Designing a Minibinder for Bacillus Thioredoxin

A tryptophan juts from a loop just ahead of the two active-site cysteines of Bacillus thioredoxin, our target. Together with neighbouring loops and a short helix, it forms the site addressed by a helical minibinder of 85 residues.

Target sequence: MPVYRVTDMNFNESVFRGTTPVLVEFTAGWCKPCKELASIIEKISDDKKEEAEFYIADVDECYAIAAKYRITALPTVIVFKDGQQISKHEGLATREKLLELLGV

Starting binder: DEGEYSEKERKIFRRFEKLLEKNPEELSEEEVDEIIGMILILAMRRVQEYGYSFEEEFEKFYKKLSKKFGGKIADKVVKLFFEDQ

Folding the sequences together gives this model.
């Protein structure tokens, strides 16, 4: 399953649509470690497509959402479930850490 | 200013200047969040580019801009970033 982009325009509709956990990576084009984390997330999305959903939020296109979730460092991963933020992680993370944050 | 800004950063400044033309009471909640997000992104970019402290850059931009906006925006920034320390 591909990892889709969200923006300020469609964030709520995308992230809060279902009942499975949703992982969002906050990133930017000028953020080199973000690319490494995105690669790990893409591999997880292939393995866990029926257990979780995965999105990328480019902070240069998500100003209001970045403020709402207090994004102060990149990369940052937030996991949502049932309309609620359940975890937040700043910096690089291993596959194992990301699976732990997702609860899968 | 400290160095040259990218085209993407210049777009942010132009959008910000447009918002500054408004009376603070005319700003929507989304526009207020947008302003705060612009400050966050500018600060994070300068951390990456120059190795500055995020907190110092955020406060610098916030202080420069808070003179233009009323207490409603300032209170939101304080609640979001300074009361959770």
């Amino acid at each position: 399953m591909p990892v889709y982009r969200v923006t300020d325009m469609n964030f709520n509709e995308s992230v809060f649509r279902g009942t499975t956990p949703v992982l969002v990576e906050f990133t930017a084009g000028w953020c080199k470690p973000c690319k490494e984390l995105a690669s790990i997330i893409e591999k997880i999305s292939d393995d866990k497509k029926e257990e979780a959903e995965f999105y990328i939020a480019d902070v240069d296109e998500c100003y209001a959402i970045a403020a709402k979730y207090r994004i102060t460092a990149l990369p940052t991963v937030i996991v949502f479930k049932d309309g609620q933020q359940i975890s937040k992680h700043e910096g690089l993370a291993t596959r194992e850490k990301l699976l732990e944050l997702l609860g899968v | 200013d400290e160095g040259e800004y990218s085209e993407k950063e210049r777009k942010i400044f132009r959008r910000f200047e447009k918002l500054l033309e408004k009376n603070p009471e005319e700003l929507s909640e989304e526009e207020v969040d947008e302003i705060i997000g612009m400050i966050l992104i500018l600060a994070m970019r300068r951390v990456q580019e120059y190795g500055y402290s995020f907190e110092e850059e955020f406060e610098k931009f916030y202080k420069k801009l808070s003179k233009k906006f009323g207490g409603k925006i300032a209170d939101k920034v304080v609640k979001l970033f300074f009361e959770d320390q």

Nothing here is measured: the structures are computed, and the binding changes express how a model rates each variant's interface.

At the start, the binder's second helix runs from target Ala64 and Ala67, past Tyr63, to Trp30. Its first helix reaches target Asp60 and Tyr63, its third Thr72, and its fourth Arg70. Every mutation is in the binder. Each variant is made from and compared with the template, the best design so far, and its mutations are dropped unless it becomes the new template.

1. What do Phe13Met in the first helix and Asp84Asn in the tail do together? Predicted binding is about the same. Position 13 has no lasting target contact with either side chain, and Asn84 only grazes target Arg70, which Asp84 did not steadily reach. Both positions seem peripheral.

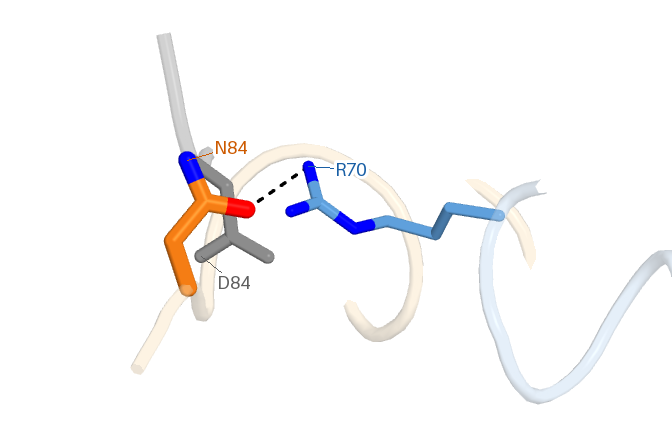
Asp84Asn near target Arg70, with the old binder laid onto the new pose; in the close-ups, old side chains are gray, new ones orange and target residues blue. These views use one predicted model apiece and draw its polar contacts as dashes; a bond that most other predictions lack is treated as absent in the text.

2. How does the binder take Leu40Val in the second helix with Phe54Tyr in the third? This variant is expected to be a weaker binder. Leu40 lay against target Ala67 and Phe54 against target Thr72, but the model now finds no reliable placement. Valine's shorter reach or tyrosine's added hydroxyl could be responsible.

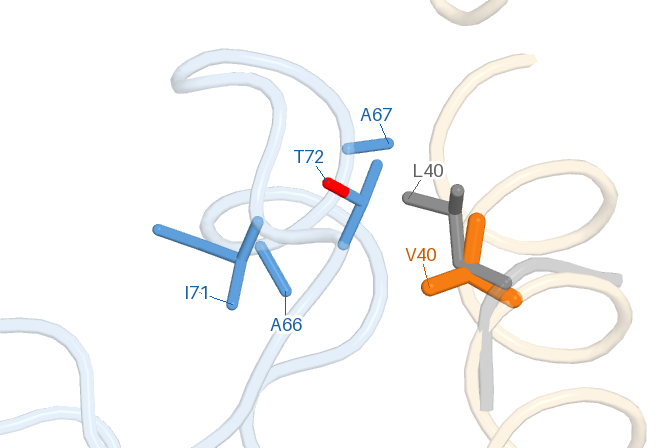
Leu40Val with target Ala66, Ala67, Ile71 and Thr72.

3. What follows from Gly37Phe and Met44Trp, both in the second helix? The pair is predicted to impair binding severely. Gly37 sat just within reach of target Tyr63 and Ala67, while Met44 nestled along target Ile71, Thr72, Ala73 and Leu74. The new pose is too uncertain to read. Either large ring might crowd a space that suited a bare backbone or a flexible chain.

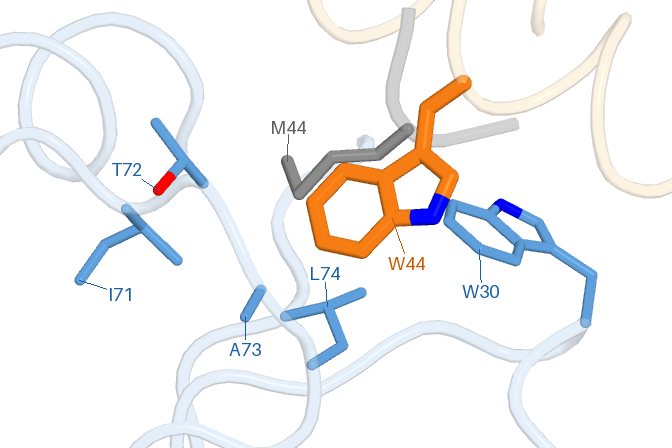
Met44Trp with target Trp30, Ile71, Thr72, Ala73 and Leu74.

4. Does Asp84Tyr, in the tail, make a difference? The variant is level with the template in silico. Tyrosine rests against target Arg70, where aspartate had no stable contact. Aromatic rings often pair well with arginine, but a contact on a presumably mobile tail may be worth little.

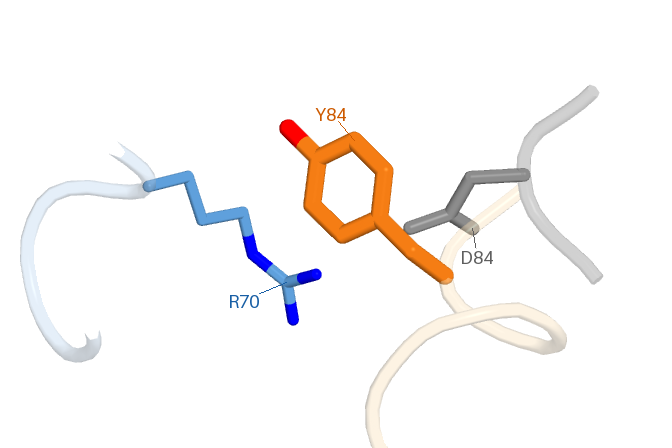
Asp84Tyr near target Arg70, with the old binder laid onto the new pose.

5. What about Ile41Val, midway along the second helix? The variant is more likely to bind, by the model, and becomes the template. Valine meets target Val59 and Tyr63 just as isoleucine did, so the partners alone do not explain the gain. Losing one carbon may let the helix settle more comfortably while keeping the contact hydrophobic.

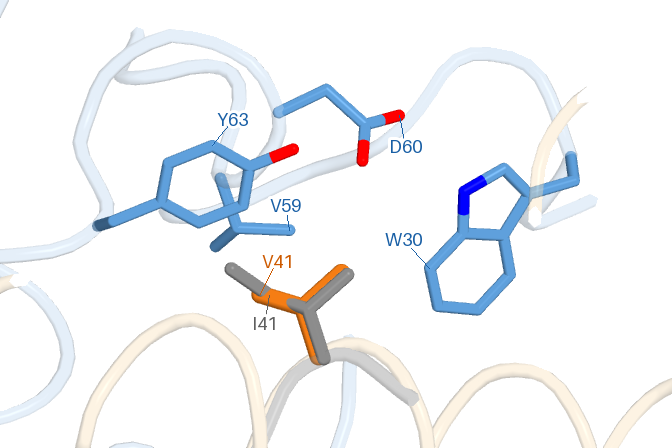
Ile41Val with target Trp30, Val59, Asp60 and Tyr63.

6. How do Leu20Ala in the first helix and Gln48Asn in the second fare? They are predicted to improve binding, and both enter the template. Position 20 stays clear of the target. Asn48 keeps glutamine's contact with target Trp30 and adds a hydrogen bond to its backbone, and the starting design's salt bridge from binder Lys8 to target Asp60 reappears. The shorter amide plausibly sits at a better bonding distance, although neither mutation is tested alone.

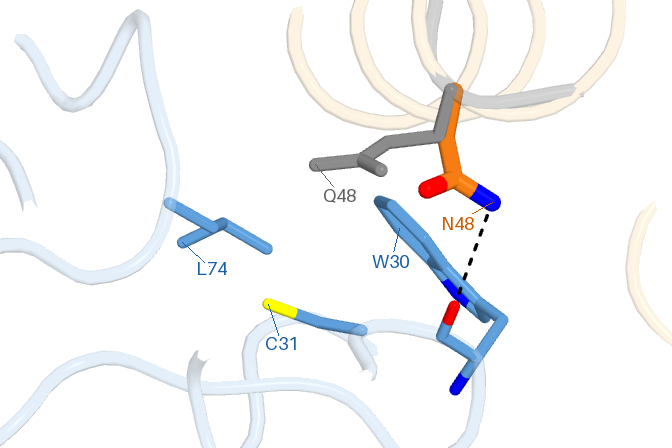
Gln48Asn with target Trp30, Cys31 and Leu74.

7. Is Met38Leu, in the second helix, a change that matters? It underperforms in silico. Leucine still touches target Tyr63, as methionine did, but binder Glu34 loses its contact with that ring. The two side chains are similar in size, so leucine's branching may be what unsettles the packing.

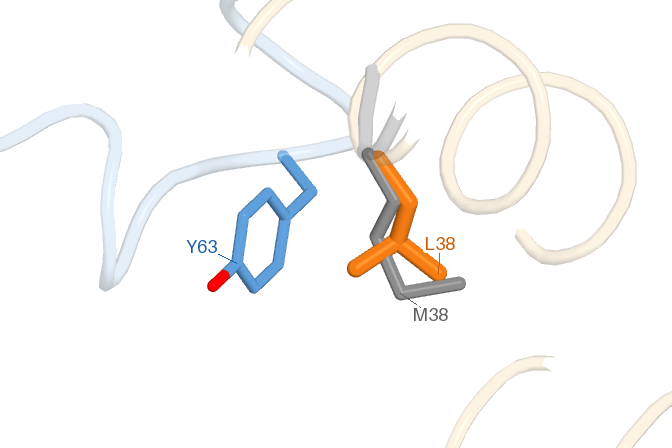
Met38Leu beside target Tyr63.

8. What if Met38Leu comes with Glu30Asp, earlier in the same helix? The combination is inferior by the score. Either acid at position 30 only brushes target Ala64. Leu38 remains on target Tyr63, but binder Ile12 and Glu34 both leave it, and binder Lys8 loses its salt bridge to target Asp60. Since Met38Leu alone already lowers the prediction, Asp30 need not be at fault.

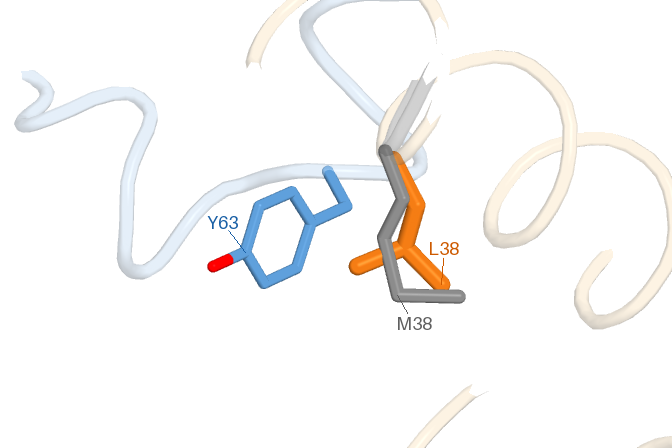
Met38Leu and target Tyr63, in the variant that also carries Glu30Asp.

9. Where do Asp33Asn in the second helix and Leu80Ile in the fourth lead? The variant is less likely to bind, by the model. Asn33 adds target Ala67 to the existing Ala64 contact. Leu80 had leaned on target Ala67 and made a backbone hydrogen bond to target Arg70, whereas Ile80 merely skims Arg70, and binder Phe81 comes away from it too. Branching next to the backbone may shift the fourth helix, but the lost charge at 33 could also contribute.

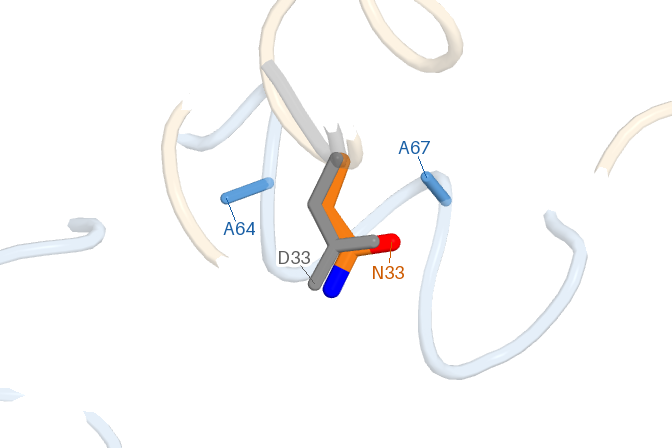
Asp33Asn with target Ala64 and Ala67.

10. What comes of Glu30Val and Glu34Val, a turn apart on the second helix? The variant is expected to be a stronger binder and takes over as the template. Val30, like the glutamate, hardly reaches target Ala64. Val34 covers both Tyr63 and Ala64 on the target, where Glu34 met only Tyr63, and binder Arg15 now joins in against the ring. A compact hydrophobic group probably suits this nonpolar patch better than a carboxylate that prefers water.

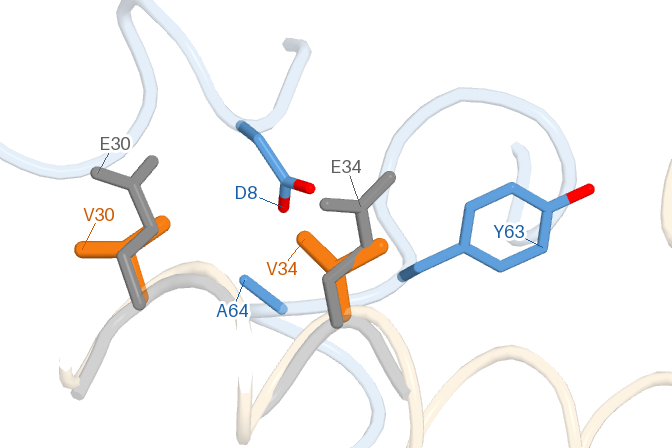
Glu34Val and Glu30Val with target Asp8, Tyr63 and Ala64.

11. What is the effect of Arg15Asn in the first helix plus Arg45Glu in the second? The variant is far inferior by the score. Asn15 gives up arginine's contact with target Tyr63, while Glu45 still lies against target Trp30. Arginine's flat, positive tip is a good partner for aromatic rings, and both positions lose it, so the cost cannot be assigned to one.

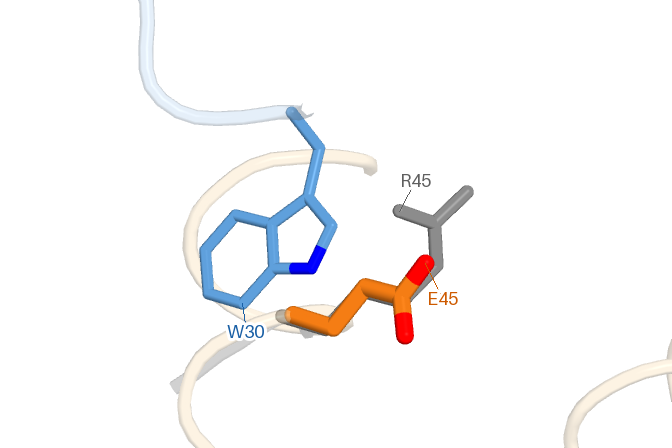
Arg45Glu beside target Trp30.

12. How does Met38Leu behave now that valines occupy positions 30 and 34? It underperforms by a wide margin in silico. Leu38 keeps methionine's contact with target Tyr63, yet binder Val34 is parted from the ring. This echoes the earlier loss at Glu34 and suggests that a flexible, unbranched chain lets positions 34 and 38 share the tyrosine.

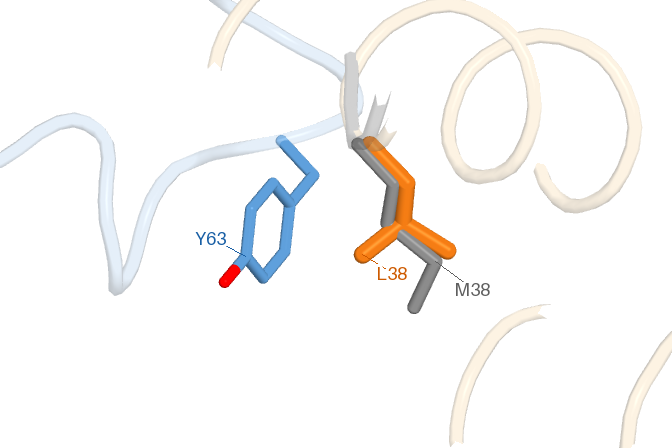
Met38Leu next to target Tyr63, in the Val34 background.

13. What happens with Asp33Glu and Arg45Glu, both on the second helix? The model makes this variant much less likely to bind. Position 33 stays on target Ala64 and position 45 on target Trp30, so the contacts offer no explanation. Arg45Glu has now featured in two steep predicted drops, which casts suspicion on the charge reversal, perhaps because target Asp60 is nearby. The longer acid at 33 may matter as well.

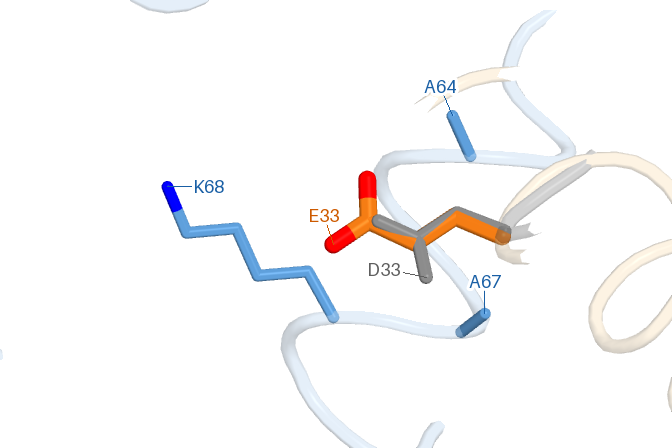
Asp33Glu with target Ala64, Ala67 and Lys68.

14. And Val30Phe with Asp33Asn, near the start of the second helix? A weaker binder is expected. Phe30 goes beyond valine's light touch on target Ala64 to lie against both Ala64 and Asp8, and Asn33 spreads from target Ala64 to Ala67. The wider contact does not pay, possibly because a ring is a poor neighbour for an aspartate, or because position 33 loses its charge.

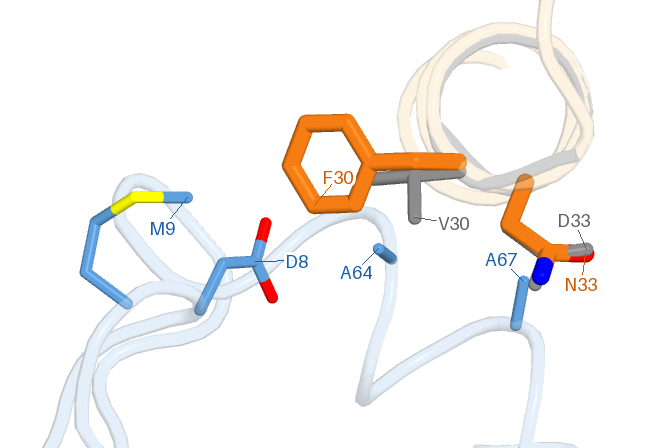
Asp33Asn and Val30Phe with target Asp8, Met9, Ala64 and Ala67.

15. What does Leu80Ala do in the fourth helix? It is predicted to impair binding sharply. The backbone hydrogen bond to target Arg70 survives, but the contact with target Ala67 is gone. This single mutation implies that the hydrophobic side chain matters in its own right, perhaps by supporting the binder's helices as well as touching the target.

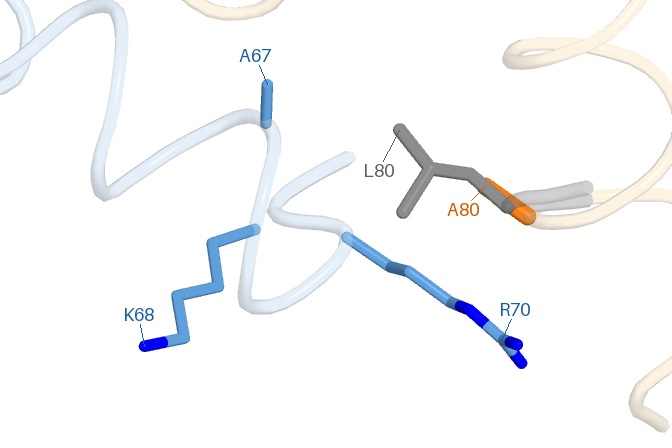
Leu80Ala with target Ala67, Lys68 and Arg70.

16. How does Met38Leu work alongside Leu40Ile on the same helix? This variant is expected to be a much weaker binder. The two positions keep their target partners, Tyr63 and Ala67 respectively. Binder Met44 gains target Val59 and binder Arg45 forms a salt bridge with target Asp60, but binder Val34 again loses Tyr63. Met38Leu alone gives a large predicted drop on this template, so we learn little about Ile40.

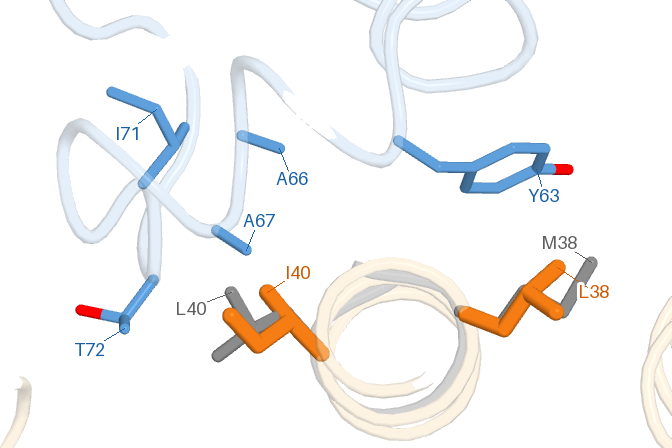
Leu40Ile and Met38Leu with target Tyr63, Ala66, Ala67, Ile71 and Thr72.

17. What if Val34Glu restores the original residue while Val30 stays? The reversal underperforms in silico. Glu34 touches target Tyr63 but lacks valine's contact with Ala64, and binder Arg15 slips off the tyrosine. This isolates position 34 and supports valine there as a contributor to the earlier predicted gain.

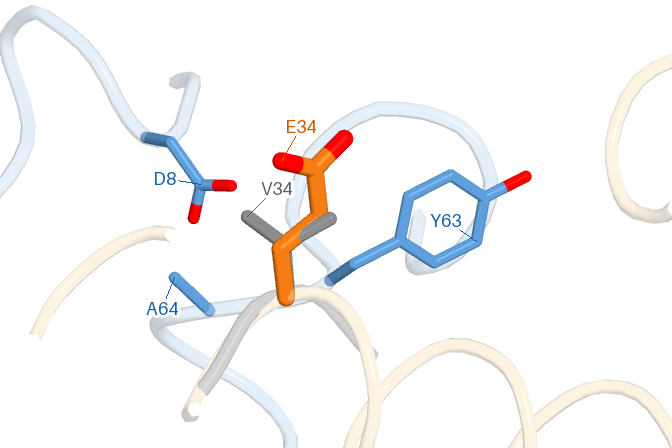
Val34Glu with target Asp8, Tyr63 and Ala64.

18. What does Asp33Asn do by itself? It is markedly inferior by the score. Both residues sit against target Ala64, so the contacts do not account for the difference. With shape nearly unchanged, charge is a reasonable suspect: aspartate may favor the positive target Lys68 nearby, though no salt bridge is seen. Glutamate, tried only with Arg45Glu, leaves open whether any acid would serve.

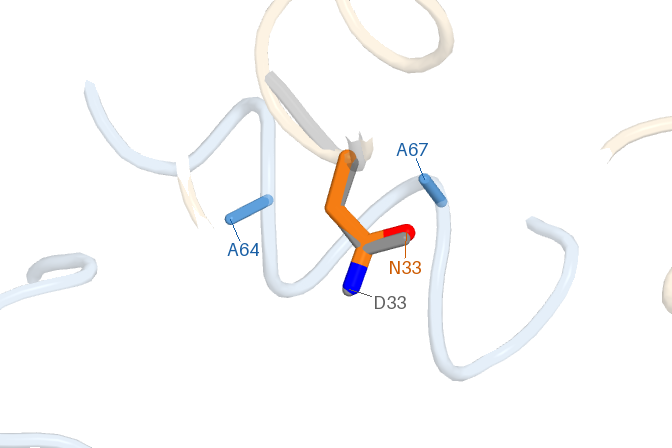
Asp33Asn as a single mutation, with target Ala64 and Ala67.

19. How do Phe54Met in the third helix and Leu80Met in the fourth turn out? The variant is less likely to bind, by the model. Met54 retains the contact with target Thr72. Met80 still reaches target Ala67 but lacks leucine's backbone hydrogen bond to target Arg70. Flexible chains may hold these helices less firmly, although the two effects cannot be separated.

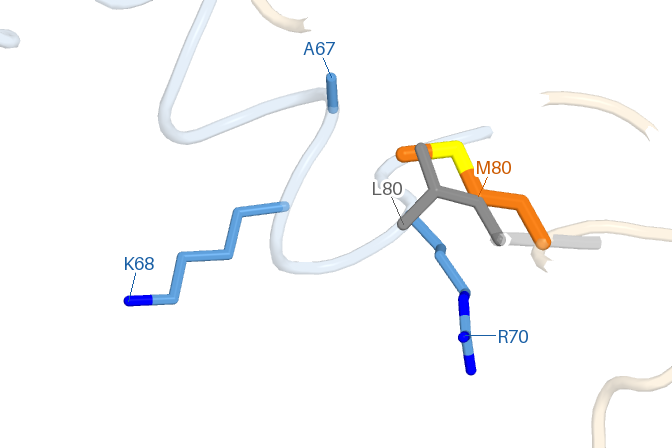
Leu80Met with target Ala67, Lys68 and Arg70.

The best design overall is variant 10, which carries Leu20Ala, Glu30Val, Glu34Val, Ile41Val and Gln48Asn. It is expected to be a far stronger binder than the starting design, and its interface is modelled with confidence.

Final binder: DEGEYSEKERKIFRRFEKLAEKNPEELSEVEVDVIIGMILVLAMRRVNEYGYSFEEEFEKFYKKLSKKFGGKIADKVVKLFFEDQ

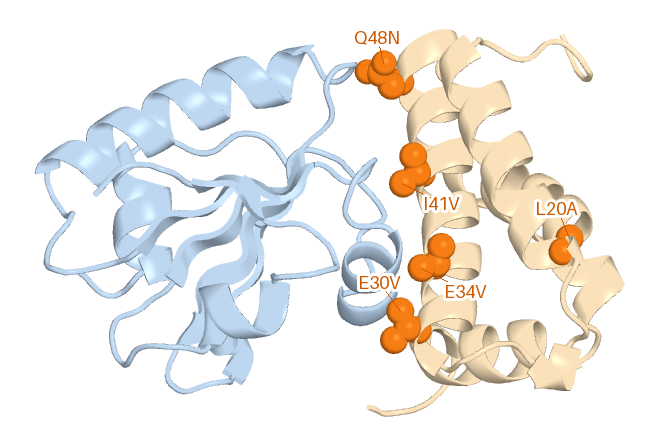
The final complex, with the target pale blue, the binder pale orange and the side chains that differ from the start as orange spheres.

What does this target want from a binder? Around target Tyr63, the predictions favor closely fitted hydrophobic residues: small valines at binder positions 34 and 41 and an unbranched methionine at 38, with Ile12 and Arg15 completing the cluster and Lys8 pairing with target Asp60. By target Ala64 they favor aspartate at 33. At 80 they favor leucine, which covers target Ala67 while its backbone bonds to target Arg70, a residue also met by binder Phe81 and Gln85.

Other preferences rest on paired mutations and are less certain. The predictions favor binder Arg45 and Asn48 against target Trp30, Met44 and Phe54 along the target loop around Thr72, and Gly37 and Leu40 by target Ala67.

They argue against leucine at 38, asparagine at 33, glutamate at 34 and alanine at 80, and more tentatively against an acid at 45 or large rings at 37 and 44. Throughout, they reward fit among neighbouring side chains more reliably than extra contacts.